Q: The surface this binder covers is a helical stretch and neighboring loops on a protein kinase domain-containing protein from Anopheles. The target sequence is: MDDLLQAGHVVKERWKVLKKIGGGGFGEIYEGQDLITREQVALKVESARQPKQVLKMEVAVLKKLQGKEHICRFIGCGRNDRFNYVVMQLQGKNLAELRRSQARGAFSLSTTLRIGLQILKSIESIHSVGFLHRDIKPSNFAIGRLPLTSRRIYMLDFGLARQYTTGTGEVRCPRAAAGFRGTVR

The starting design, a 68-residue minibinder with two helices, is: KFSEEEKKEIRRILRKFERLLYGLSEILYNLDDDDENIEEKIKKLILIDEELKILKKYFEDKIEELDN

Here is the predicted structure of the unmutated complex.
Amino acid sequence: MDDLLQAGHVVKERWKVLKKIGGGGFGEIYEGQDLITREQVALKVESARQPKQVLKMEVAVLKKLQGKEHICRFIGCGRNDRFNYVVMQLQGKNLAELRRSQARGAFSLSTTLRIGLQILKSIESIHSVGFLHRDIKPSNFAIGRLPLTSRRIYMLDFGLARQYTTGTGEVRCPRAAAGFRGTVR
Amino acid sequence: KFSEEEKKEIRRILRKFERLLYGLSEILYNLDDDDENIEEKIKKLILIDEELKILKKYFEDKIEELDN
């Protein structure tokens, strides 16, 4: 099987690929290093030739969510004749991995409540910008990599997100529609 | 920290949360702009969103109890 990138490959003369850290679905995920900032990054890539491409949506949603708690920082994106890519802040283990690493294969009640609240806040954030994530599951949330963010959870993978609108072009999300109720009459 | 009765309540609420997330995912997975049931699905999404807000407040209160 042909990986789109190899260790040592430098994307756009800036992001050096270190290793593959995920794959499946519609693309591949790599850990890399930003050669300008020296920061570790995540690179999501998808073949330019595959029939179903999702990174354009991923970039659009991620950009709209910048500044929200629980959202990775957007760093850059681009395309060439082989692949499309997006570069973002690298995070740690996802919740499925983290849960399995617990002594009993389960989070404590306290940890579950704290995770639940952050998941709820993440959903609220993406809905507030008019999008539906459509793939809420433990593997799409990850803890931070740094000591300061080690208890913070980040929502991932907006490739299947969908803008929700009514047949009249109004925002279908009740929260956004509620904010414009005076204008809808 | 929490009594056994409180733990039972919290576990019940967490199961409700899981069911709401499952319901949300199922509705959203099948959501299509030309779906003849689109208005019914929008109503269900609104109800689920309201329930998620109630759960958010509940989790906030319980976490506050843990921290104090």

How are its variants judged?

A: Each is compared with the incumbent, the best design so far. All structures and outcomes come from computation, not from an assay.

Q: Binder Asp32, in the loop between the helices, forms a salt bridge with target Arg162. Would you expect D32N to help the binder engage?

A: No, predicted engagement seems unaffected. Uncharged Asn32 keeps no steady target contact, which suggests the bridge contributes little. The starting design remains the incumbent.

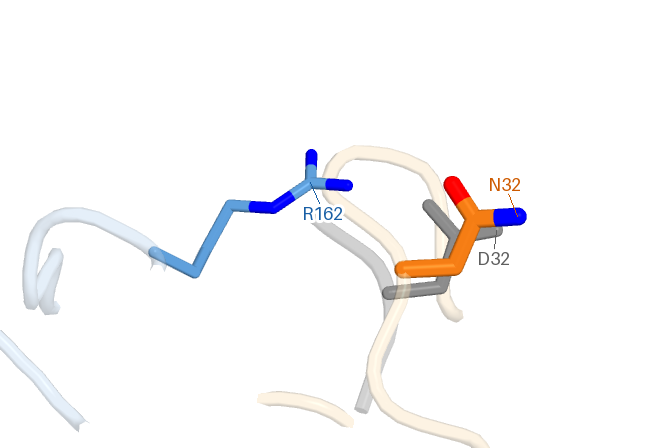
D32N beside target Arg162, with the old side chain gray, the new one orange and target residues blue. Here and below, any dashes link polar atoms that lie close in one sampled model; the text counts only contacts that most of the models share.

Q: In binder helix 1, Phe17 rests against target Gly116, Ile119 and Leu120, and Ser25 grazes target Ile136. Lys53 in helix 2 has no steady contact. Is combining F17P, S25K and K53P neutral for binding?

A: No, it is predicted to be severely detrimental, and is discarded. The binder can no longer be placed reliably on the target. Prolines probably disrupt both helices, and an aromatic contact is removed, but no single mutation can be blamed.

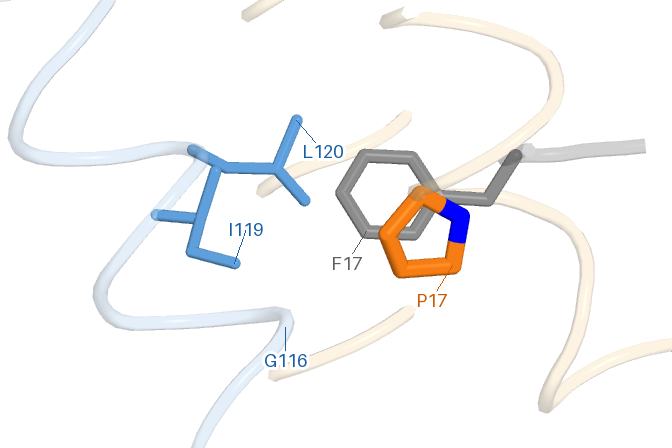
F17P, with the variant laid onto the earlier pose, near target Gly116, Ile119 and Leu120.

Q: Ile38 in binder helix 2 leans on target Arg172. Does I38Y make it bind better?

A: Yes, predicted binding rises sharply, making this the incumbent. The pose shifts, and Tyr38 lies against target Arg172 and Pro174 while hydrogen bonding to the Arg172 backbone. Tyrosine probably suits this stretch because it offers a broad ring and a hydroxyl, both of which isoleucine lacks.

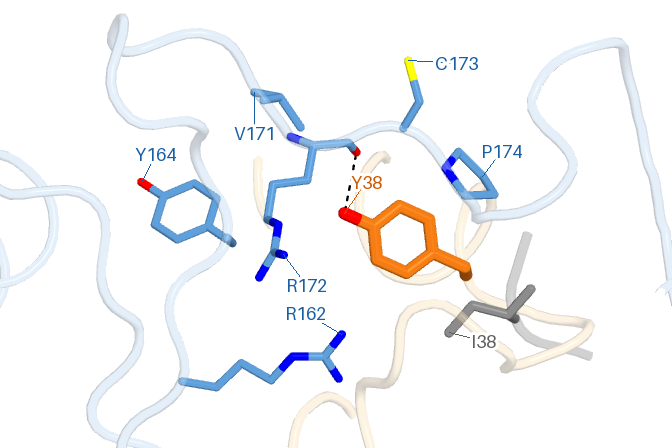
I38Y among target Arg162, Tyr164, Arg172 and Pro174.

Q: Would you expect F17L alone to help, replacing the binder's ring over target Gly116, Ile119 and Leu120?

A: No, it is predicted to hinder engagement, so Phe17 stays. Leu17 reaches only target Leu120. Glycine leaves a hollow on a helix surface, and phenylalanine plausibly fills it better than the smaller leucine.

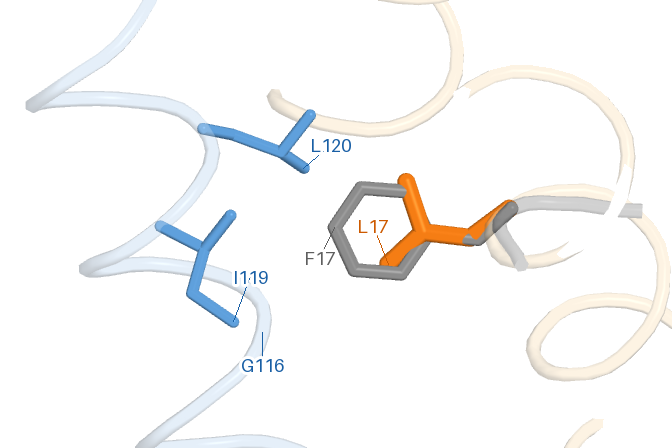
F17L beside target Gly116, Ile119 and Leu120.

Q: Tyr29 in binder helix 1 hydrogen bonds through its backbone to target Arg134. Is Y29R a neutral change?

A: Yes, neutral in the prediction, and it is not kept. Arg29 only brushes target Arg134. Binder Asp32 also loses its bridge to target Arg162, and binder Tyr38 its packing against target Arg172, so those contacts appear dispensable.

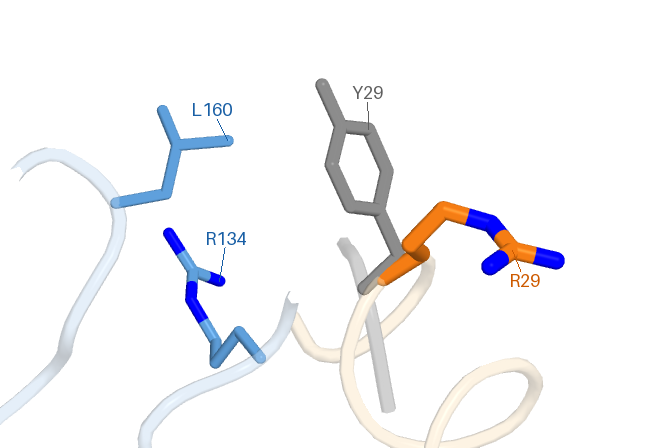
Y29R near target Arg134 and Leu160.

Q: In the incumbent, binder Ser25 hydrogen bonds to the backbone of target Ile136. Does S25W improve binding?

A: No, computed binding stays about the same, and the incumbent stands. Trp25 loses that bond and skims target Arg134, while binder Asp33 gains contact with target Arg175. The large ring apparently finds no pocket to fill.

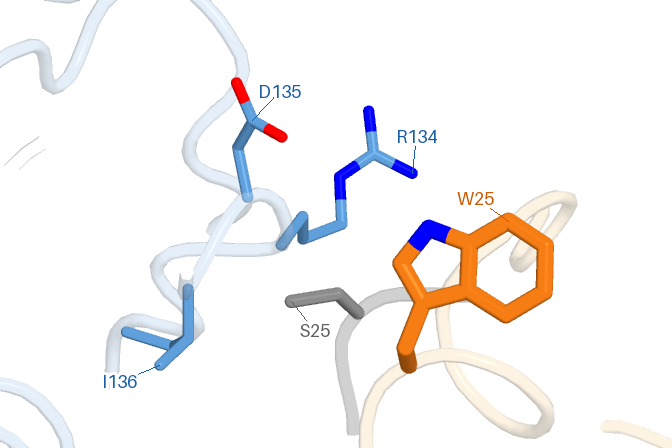
S25W beside target Arg134, Asp135 and Ile136.

Q: Would you expect Y29V to help, at the binder position whose backbone bonds to target Arg134?

A: No, modelled engagement seems unaffected, so Tyr29 stays. Val29 has no lasting target contact, again suggesting that the interface depends little on this position.

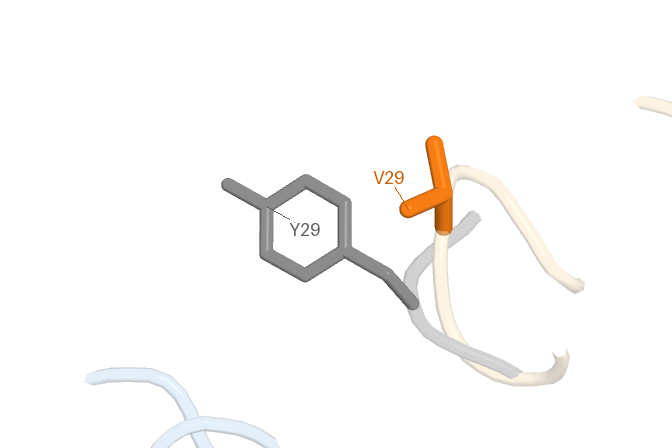
Y29V, with the old binder laid onto the new pose and no target residue close enough to draw.

Q: Binder Ser25 and Tyr29 bond to target Ile136 and Arg134 respectively, and Leu52 in helix 2 touches target Leu120. Are S25N, Y29R and L52F neutral together?

A: No, they are predicted to be beneficial, and all three enter the incumbent. Asn25 keeps the bond to the target's Ile136 backbone and also nestles against that residue. Arg29 has no steady contact, while Phe52 spans target Leu120 and Ile123. Since Y29R alone is neutral, fuller packing at 25 or 52 is the likelier cause, though neither mutation is isolated.

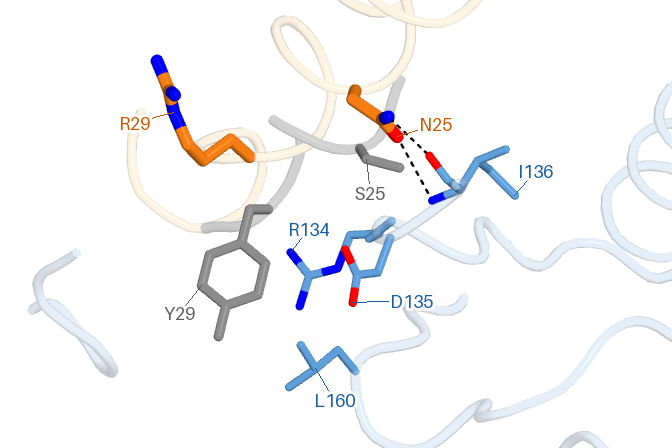
S25N and Y29R near target Arg134, Asp135, Ile136 and Leu160.

Q: Glu18 in binder helix 1 has no steady contact, Asn25 meets target Ile136, and Tyr38 now rests on target Pro174. Does combining E18Q, N25S and Y38I improve binding?

A: No, it is predicted to bind worse, and is dropped. None of the new residues holds a target contact, and binder Leu45 parts from target Tyr164. Losing Tyr38 probably matters, given its earlier benefit, but the other mutations may contribute.

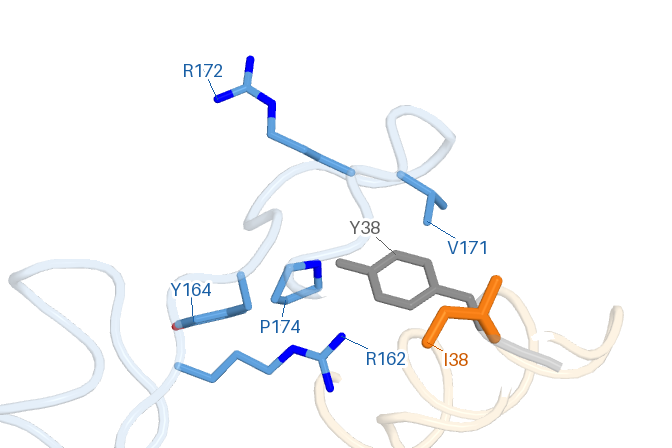
Y38I among target Arg162, Tyr164, Arg172 and Pro174.

Q: Phe2, in the binder's N-terminal loop, only just reaches target Leu113. Would you expect F2Y to help?

A: No, predicted engagement is about the same, and Phe2 stays. Tyr2 sits more fully against target Leu113, but the added hydroxyl probably offers little to a nonpolar partner.

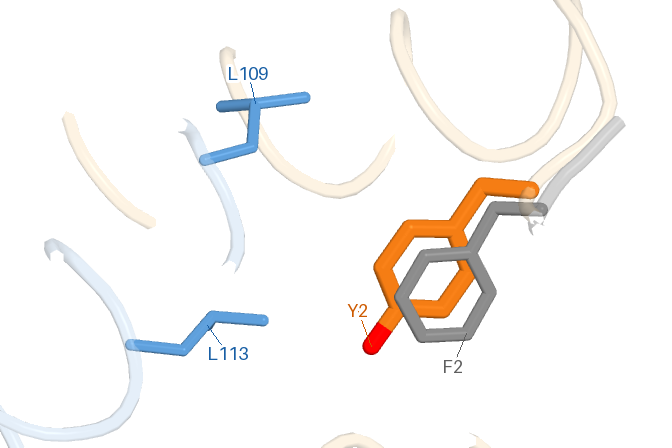
F2Y beside target Leu109 and Leu113.

Q: Ile63 in binder helix 2 contacts target Leu113, Arg114 and Leu117. Is I63V neutral?

A: Yes, it is computed to be neutral, leaving the incumbent in place. Val63 keeps the same partners, so a slightly smaller hydrophobic group seems sufficient. Contacts gained elsewhere, including a salt bridge from binder Asp33 to target Arg172, bring no clear advantage.

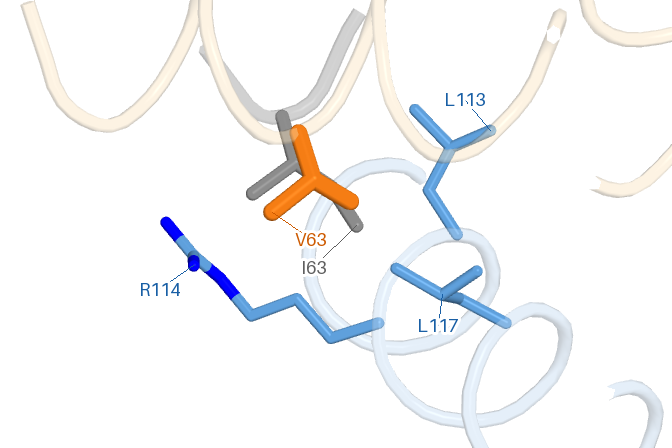
I63V against target Leu113, Arg114 and Leu117.

Q: Phe59 in binder helix 2 covers target Leu113, Gly116, Leu117 and Leu120. Does F59Y make it bind better?

A: No, expected binding hardly moves, and Phe59 stays. Tyr59 covers the same patch, suggesting that the shared ring does the work. New contacts elsewhere, such as binder Leu55 with target Leu120, make no evident difference.

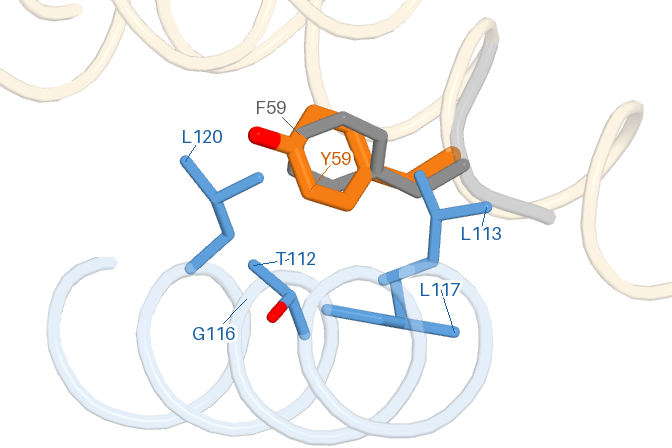
F59Y over target Thr112, Leu113, Gly116, Leu117 and Leu120.

Q: Leu21 in binder helix 1 lightly touches target Ile123 and Ile136. Would you expect L21I to help?

A: No, modelled engagement seems unaffected, so it is not kept. Ile21 settles against target Ile136, and binder Leu24 and Asn25 reach target His127 and Asp135 respectively. These contacts do not explain the unchanged outcome.

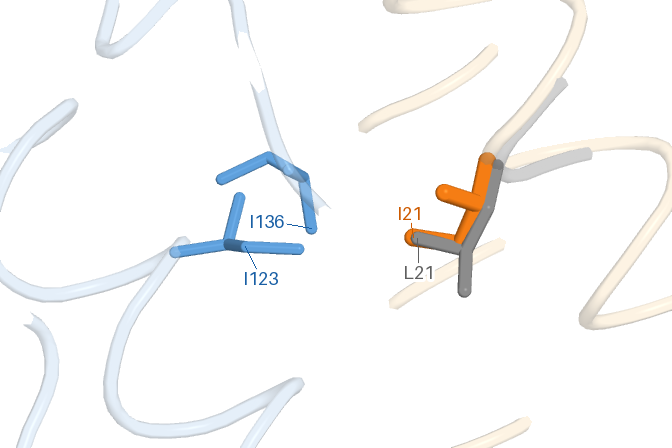
L21I beside target Ile123 and Ile136.

Q: Leu28 in binder helix 1 lies against the target's loop residues Leu132 and Arg134. Is L28S neutral for binding?

A: No, it is predicted to be beneficial, and becomes the incumbent. Ser28 keeps both partners as the pose shifts. Binder Leu24 gains target Ile123 and His127, and binder Phe2 gains target Leu113, while binder Leu45 leaves target Tyr164. A smaller side chain may let helix 1 seat more snugly.

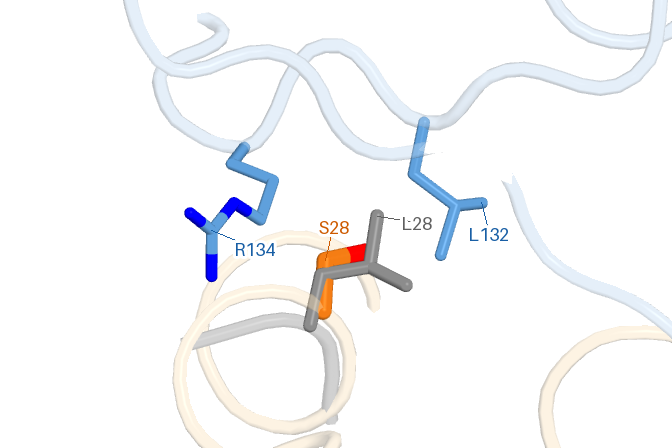
L28S, with the old binder laid onto the new pose, near target Leu132 and Arg134.

Q: Asp49 in binder helix 2 hydrogen bonds to target His127. Does D49F improve binding?

A: No, predicted binding stays about the same, and Asp49 remains. In a shifted pose, Phe49 lies against target His127 and Tyr164. Binder Asp33 and Tyr38 gain bonds to target Arg172, but binder Ile42 loses target Tyr164. Gains and losses may cancel.

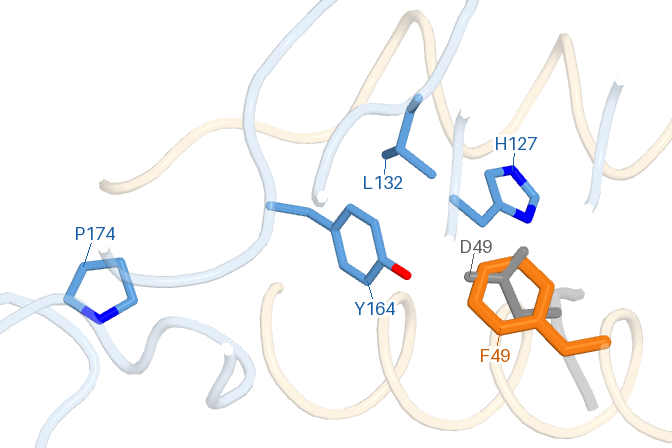
D49F among target His127, Leu132, Tyr164 and Pro174.

Q: Which design comes out best overall?

A: The one carrying S25N, L28S, Y29R, I38Y and L52F. It is predicted to bind far better than the start, with a confidently modelled interface. Its sequence is: KFSEEEKKEIRRILRKFERLLYGLNEISRNLDDDDENYEEKIKKLILIDEEFKILKKYFEDKIEELDN

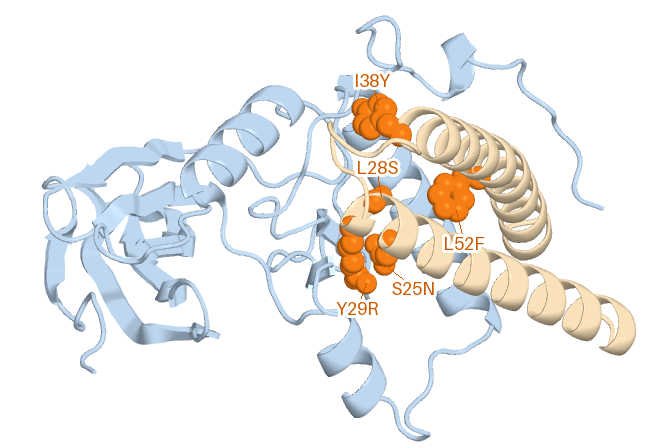
The final complex, with the target pale blue, the binder pale orange and side chains that differ from the start as orange spheres.

Q: What does this target want from a binder?

A: The predictions favor hydrophobic cover along the target helix from Leu109 to Ile123, supplied by binder residues including Ile10, Phe17, Leu24, Phe52, Phe59 and Ile63. Position 17 prefers phenylalanine to leucine, whereas 59 accepts tyrosine and 63 accepts valine.

Near the target loops, they favor a small serine at binder position 28 and tyrosine at 38, which in the final pose hydrogen bonds to the backbone of target Thr165. Binder Asn25, bonding to the target's Ile136 backbone, and Phe52 are supported only as part of a combination. Binder positions 2, 21, 29, 32 and 49 tolerate the substitutions tried.

The predictions argue against prolines within the binder's helices, shrinking Phe17 and returning Tyr38 to isoleucine. They also show that an added contact does not always improve predicted binding.